Scientist: How does a small protein hold on to a surface that mixes charged side chains, greasy patches and loops with exposed backbone? That is the problem this site on a YdhG-like domain-containing protein poses for a 64-residue minibinder.

The target is: MITPETFLETYKPEVRDIALKIRELVRAVLPDAHESVQTGYRTITYGTGPRMSDEICYIAPLSSSVNLGFHYGTQLPDPNGLLRGTGRLLRHIKFDAADQVDNPAVRVLLQAAKTHGKF

The starting binder is: EEKVITLTKKEVKELGLEDLGYGVYKKDGKYYAVVYDKDTKTYKVSEPQDTEDEAMELFLDIDQ

Co-folded model of the target and the binder:
Amino acid sequence: MITPETFLETYKPEVRDIALKIRELVRAVLPDAHESVQTGYRTITYGTGPRMSDEICYIAPLSSSVNLGFHYGTQLPDPNGLLRGTGRLLRHIKFDAADQVDNPAVRVLLQAAKTHGKF
Amino acid sequence: EEKVITLTKKEVKELGLEDLGYGVYKKDGKYYAVVYDKDTKTYKVSEPQDTEDEAMELFLDIDQ
Repeated sequence: MITPETFLETYKPEVRDIALKIRELVRAVLPDAHESVQTGYRTITYGTGPRMSDEICYIAPLSSSVNLGFHYGTQLPDPNGLLRGTGRLLRHIKFDAADQVDNPAVRVLLQAAKTHGKF
Repeated sequence: EEKVITLTKKEVKELGLEDLGYGVYKKDGKYYAVVYDKDTKTYKVSEPQDTEDEAMELFLDIDQ
């Protein structure tokens, strides 16, 4: 089983730093979540259990940005318009700099996802 | 919603795409999400994308 730390070592430093900052925030809001690297999707996932339906959010590092995705993102309140995407349920926030993680609306969305997931 | 075409395994192979791994393929400077549908035993193939990142996002959207 690959660790989040080892998984992120394959990404350039600025992407890894963003992902680690998002991970810190996710773990603070979801301390009881199951954290798992999904190598087939290139994500770090968080959920109440091991099944796809148990997943709440994921961190997906890309070439120059990092997405924080929400498996049920269409069902979350997004008054600040942070969510992007075209999936049936899945939506994401795109980060291209670490200071964007400090936006309080990110924590609000994570809290909404936590409540939706019934932790 | 994403526009995809549904192809058989043989048809996907005939496209001549280079498998980058993780559900993303490349040909002629374009990137494609290719998602296997186990229920129909067919593949959903995205429209061409300009970047690998765009194809990765589509792969996650289509597979979910």

Colleague: The binder meets it mainly through its second helix. All structures and binding effects here are computed, not measured, and may be mistaken. Each variant is compared with the baseline, the best design so far.

Scientist: What does D to A at position 61, in that helix, do?

Colleague: It is predicted to diminish binding sharply. The binder's D61 rests against target G87, and with alanine no reliable complex emerges. That loop may need a polar partner, or more reach than a methyl offers.

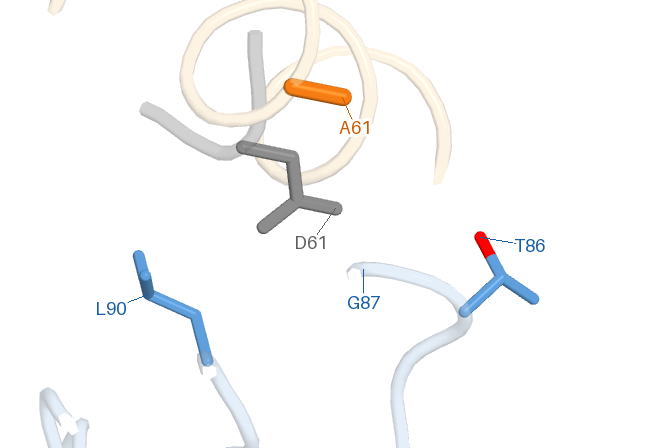
D to A at position 61 near target T86, G87 and L90, with the old side chain gray, the new orange and target residues blue. These views use one predicted model apiece and draw its polar contacts as dashes; a bond that most other predictions lack is treated as absent in the text.

Scientist: And E to I at position 52, in the same helix?

Colleague: Predicted affinity is lower. E52 forms a salt bridge with target R42, which uncharged isoleucine cannot replace, and the binder's placement becomes uncertain.

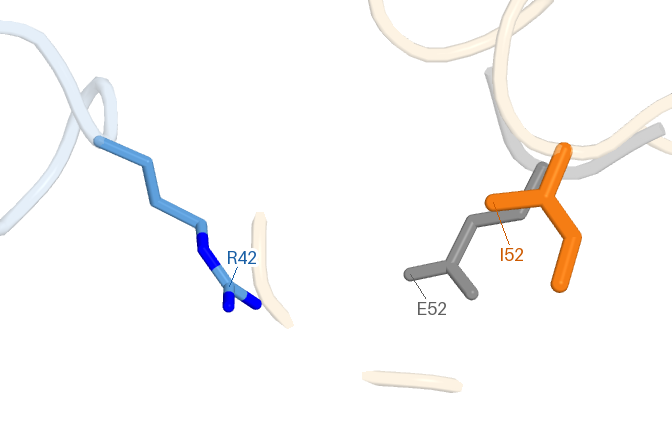
E to I at position 52, with target R42.

Scientist: Next door, what about D to N at position 53?

Colleague: That comes out far behind in the prediction. D53 touches target L62 and hydrogen-bonds to S63's side chain and backbone. Asparagine is similar in size yet gives no dependable pose, suggesting that the site wants a charged acceptor.

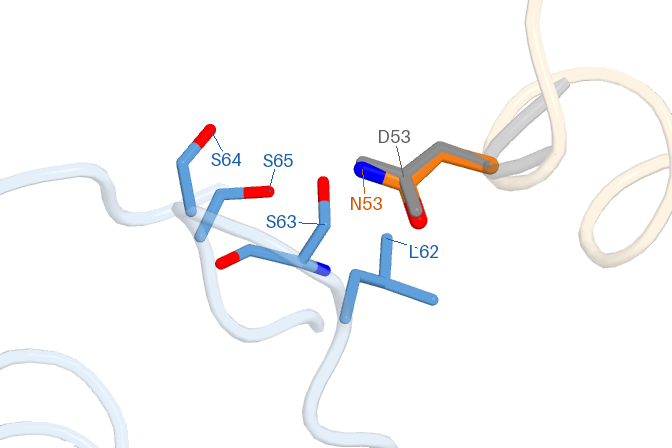
D to N at position 53, overlaid on the earlier pose, with target L62 through S65.

Scientist: Suppose D to Q at position 53 comes with M to L at position 56?

Colleague: The pair is computed to be strongly unfavorable. The model cannot place it with confidence. Both D53's hydrogen bonds and M56's packing against target R42 are at stake, so the blame cannot be divided.

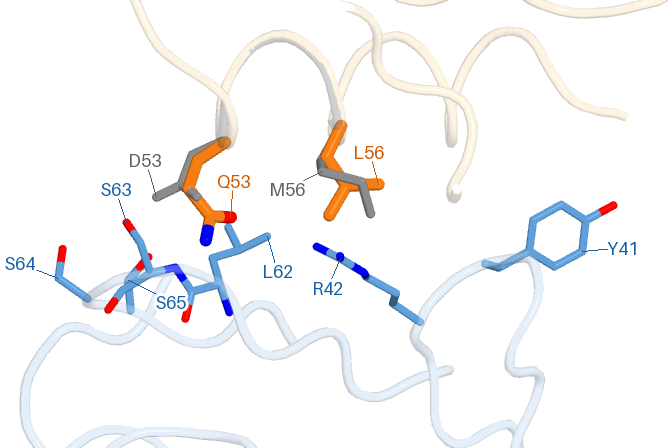
D to Q at position 53 and M to L at position 56, overlaid on the earlier pose, near target R42, L62 and S63.

Scientist: How does E to D at position 57 fare?

Colleague: It is predicted to diminish binding. From the helix, E57 hydrogen-bonds to target N67 and forms a salt bridge with K94. Aspartate keeps the charge but probably falls short of them, and the docking is unsettled.

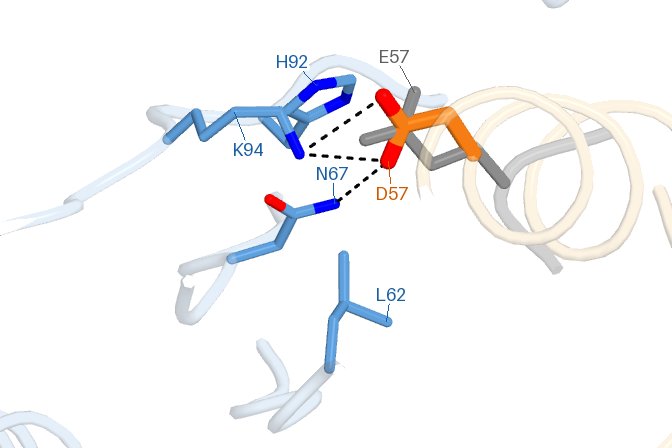
E to D at position 57, with target L62, N67, H92 and K94.

Scientist: What of D to V at position 53 with Q to R at position 64?

Colleague: Predicted affinity is much lower, with no trustworthy arrangement. Valine's side chain cannot hydrogen-bond to target S63, and arginine adds charge where the binder's terminal Q64 meets target L90. Either could contribute.

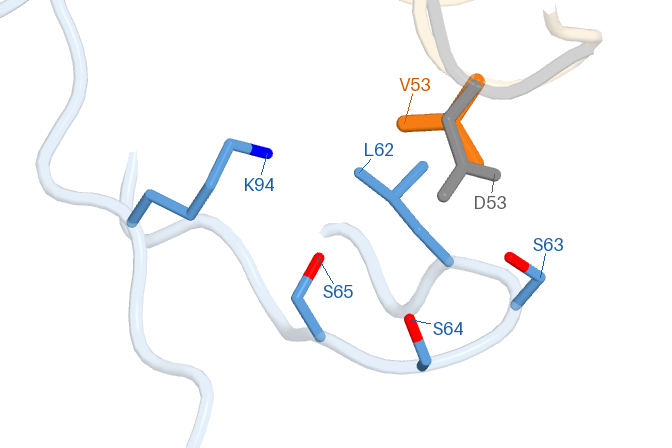
D to V at position 53, overlaid on the earlier pose, near target L62, S63 and K94.

Scientist: And F to M at position 59 with D to E at position 61?

Colleague: Together they are predicted to boost binding greatly, and both enter the baseline. M59 lies against target Y41, as phenylalanine does. Where D61 only touches G87, E61 hydrogen-bonds to target H92 and to T86's backbone and side chain, and contacts L90. The binder's D63 loses its hydrogen bond and packing with Y41. Glutamate's extra reach is a plausible cause of the gain, though neither change is isolated.

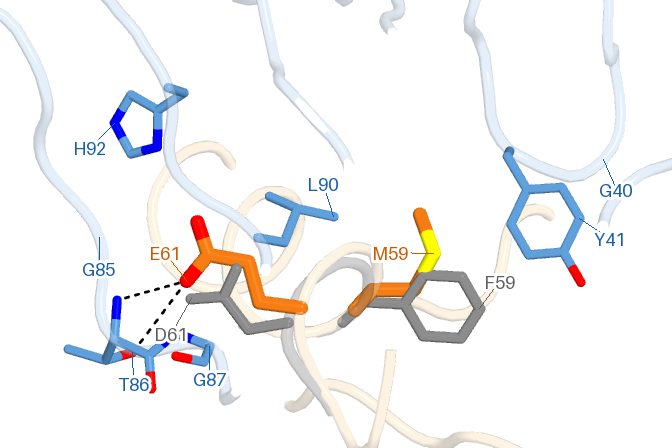
F to M at position 59 and D to E at position 61, near target Y41, T86, L90 and H92.

Scientist: In the N-terminal loop, what does E to V at position 2 do?

Colleague: It comes out ahead in the prediction and is kept. E2 only grazes target T86, whereas V2 makes a backbone-to-backbone hydrogen bond with it, perhaps because valine favors an extended chain. Binder E61 also trades contact with target L90 for G85.

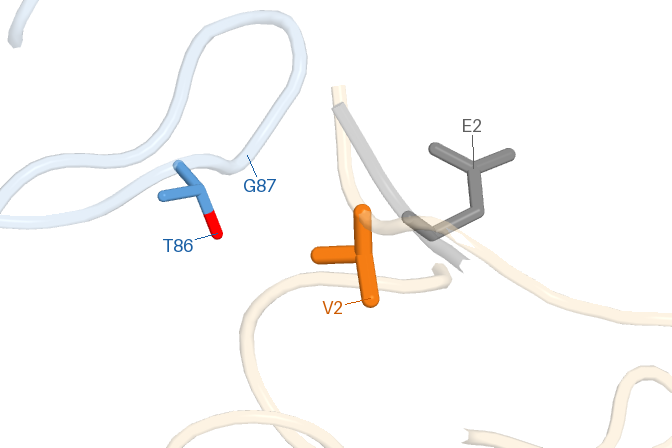
E to V at position 2, with target T86 and G87.

Scientist: How about E to R at position 1 plus E to P at position 61?

Colleague: That is computed to be highly unfavorable, and no clear binding mode remains. E1 bonds to target T86 through its backbone, which arginine could also do. Proline removes E61's hydrogen bonds to target T86, G87 and H92 and may distort the helix, so it is the likelier, though unproven, cause.

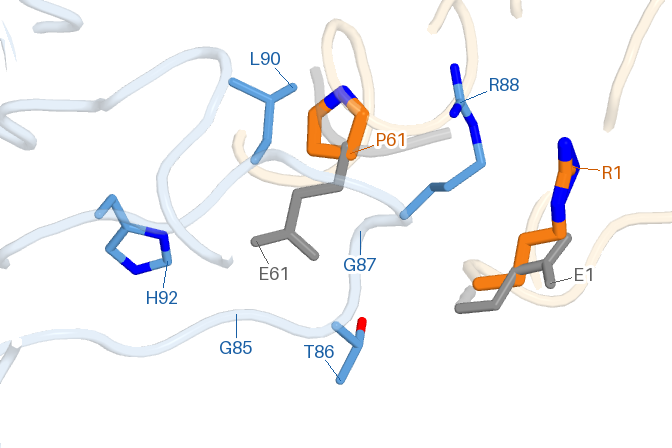
E to R at position 1 and E to P at position 61, near target T86, G87 and H92.

Scientist: What happens with Y to Q at position 22, in a loop?

Colleague: Predicted affinity is lower. Y22 leans on target R42, and Q22 touches both R42 and G40. Binder Q64 gains backbone hydrogen bonds to target L89 and L90, while E61 shifts from G85 to L90. These contacts don't explain the drop, though a ring may suit arginine's flat end better.

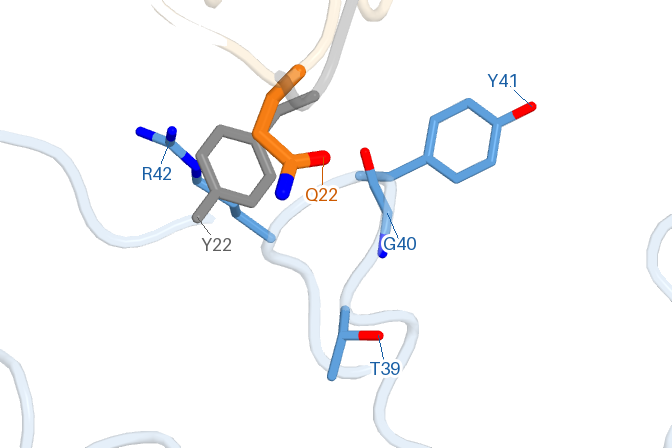
Y to Q at position 22, with target T39 through R42.

Scientist: Back in the helix, L to G at position 60?

Colleague: It falls far behind in the prediction. L60 nestles among target Y41, T43 and Y58, whereas the glycine variant has no convincing fit. Glycine presumably leaves that patch uncovered and loosens the helix.

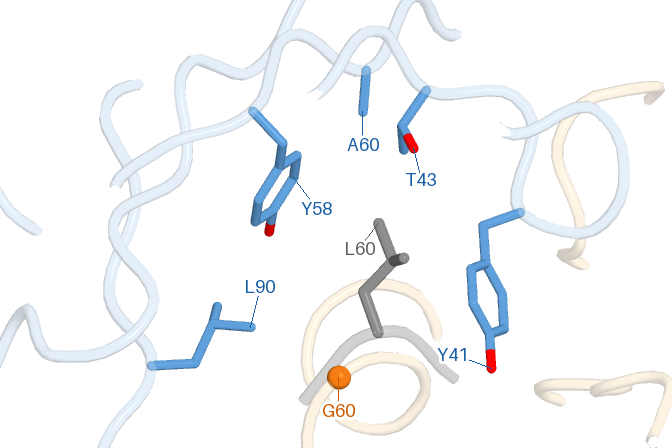
L to G at position 60, near target Y41, T43 and Y58.

Scientist: And E to Y at position 61?

Colleague: This is predicted to diminish binding severely, leaving the pose in doubt. A bulky neutral ring probably cannot reproduce the carboxylate's hydrogen bonds to the target loop at T86 and G87.

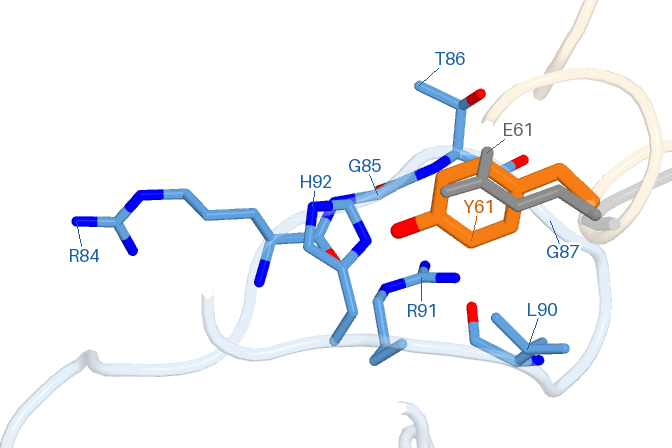
E to Y at position 61, overlaid on the earlier pose, near target T86, G87 and H92.

Scientist: What if L to G at position 60 accompanies E to L at position 61?

Colleague: Predicted affinity is far lower, and the complex is poorly defined. Both L60's packing surface and E61's hydrogen-bonding group are gone. Glycine alone is already very costly, so the new leucine's share is unknown.

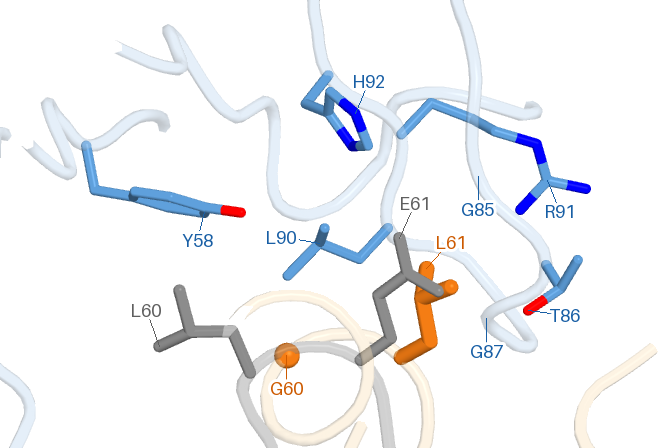
L to G at position 60 and E to L at position 61, overlaid on the earlier pose, near target Y58, T86 and H92.

Scientist: Near the helix's end, what about D to L at position 63?

Colleague: It is computed to be favorable and joins the baseline. D63 has no stable partner at this stage, while leucine settles against target Y41 and M52. Covering that nonpolar surface apparently outweighs losing binder V2's hydrogen bond to T86 and L60's contact with Y41.

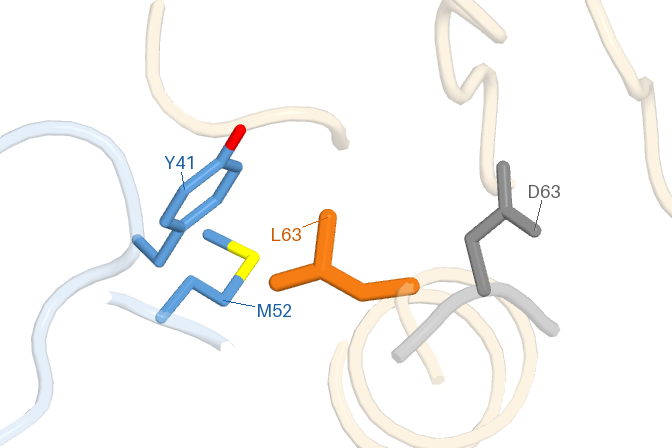
D to L at position 63, with target Y41 and M52.

Scientist: How does M to G at position 59 compare?

Colleague: It comes out behind in the prediction. M59's contact with target Y41 disappears, as does binder Y22's. The ring seems to benefit from a side chain here, and glycine may also weaken the helix.

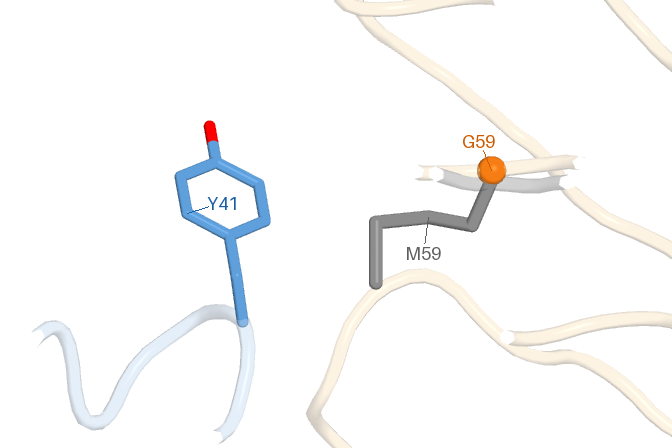
M to G at position 59, with target Y41.

Scientist: And E to R at position 61?

Colleague: That is computed to be very unfavorable, with no credible docking. Glutamate accepts hydrogen bonds from target T86 and G87. Arginine is a longer, positive donor, likely a mismatch for those backbone amides.

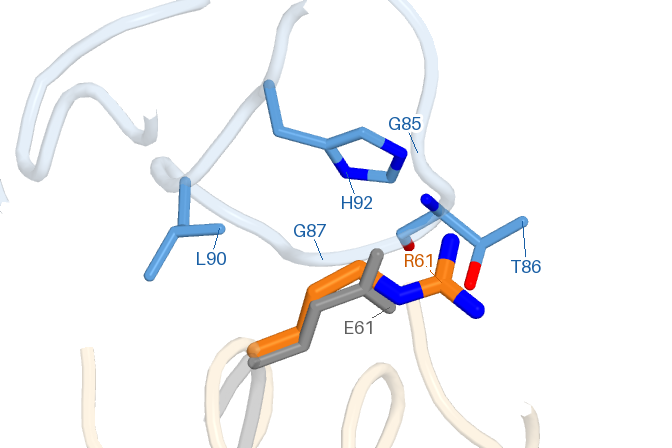
E to R at position 61, overlaid on the earlier pose, near target G85, T86 and G87.

Scientist: What does G to H at position 23, in a loop, do?

Colleague: Predicted affinity is essentially unchanged, so glycine stays. G23 just brushes target G40. Histidine reaches target Y41, but binder Y22 loses that contact, so the effects may cancel.

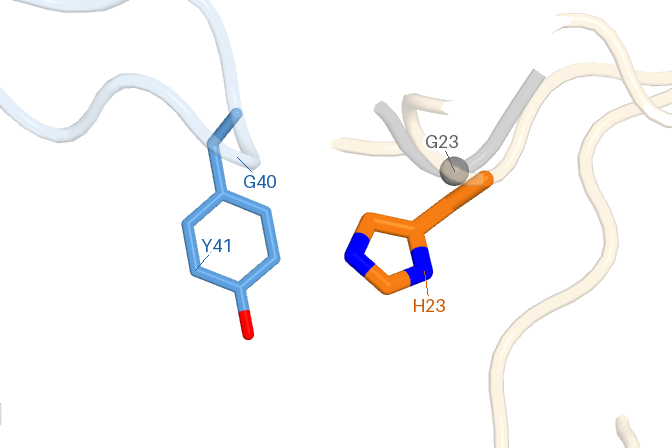
G to H at position 23, with target G40 and Y41.

Scientist: What about L to F at position 63?

Colleague: It is predicted to diminish binding. Phenylalanine gives up leucine's contacts with target Y41 and M52 and only skims R88, suggesting that the ring fits poorly. Binder Y22, E57 and E61 lose packing on target Y41, L62 and G85, respectively. E61 gains target L90, and Q64 gains backbone bonds to R88 and L89, apparently without making up the difference.

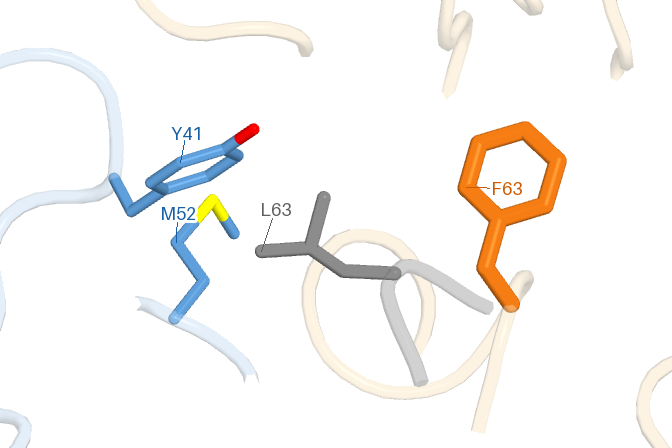
L to F at position 63, with target Y41 and M52.

Scientist: Which design is best overall?

Colleague: The one carrying V2, M59, E61 and L63, whose predicted affinity is far higher than the start's and whose interface is modelled with confidence.

Its sequence is: EVKVITLTKKEVKELGLEDLGYGVYKKDGKYYAVVYDKDTKTYKVSEPQDTEDEAMELMLEILQ

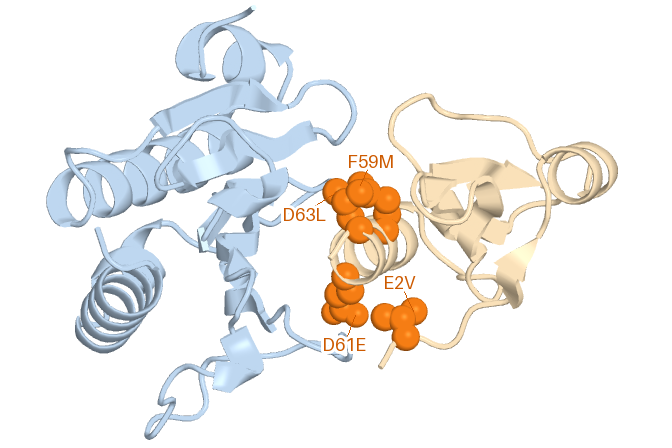
The final complex, with the target pale blue, the binder pale orange and side chains that differ from the start as orange spheres.

Scientist: So what does this target want from a binder?

Colleague: The predictions favor a helix with well-placed acidic groups: aspartate at 53 for target S63, glutamate at 57 for N67 and K94, and glutamate at 61 for the loop at T86 and G87. Glutamate is also preferred to isoleucine at 52, although its salt bridge is not among the final contacts.

They also favor nonpolar cover: leucine at 60 on target T43 and Y58, methionine rather than glycine at 59 on Y41, and leucine at 63 on Y41 and M52. In the binder's loops, tyrosine at 22 and valine at 2 are expected to help. They argue against neutralizing 53, shortening 57, putting glycine at 59 or 60, using phenylalanine at 63, or replacing the acid at 61 with a small, aromatic or positive side chain.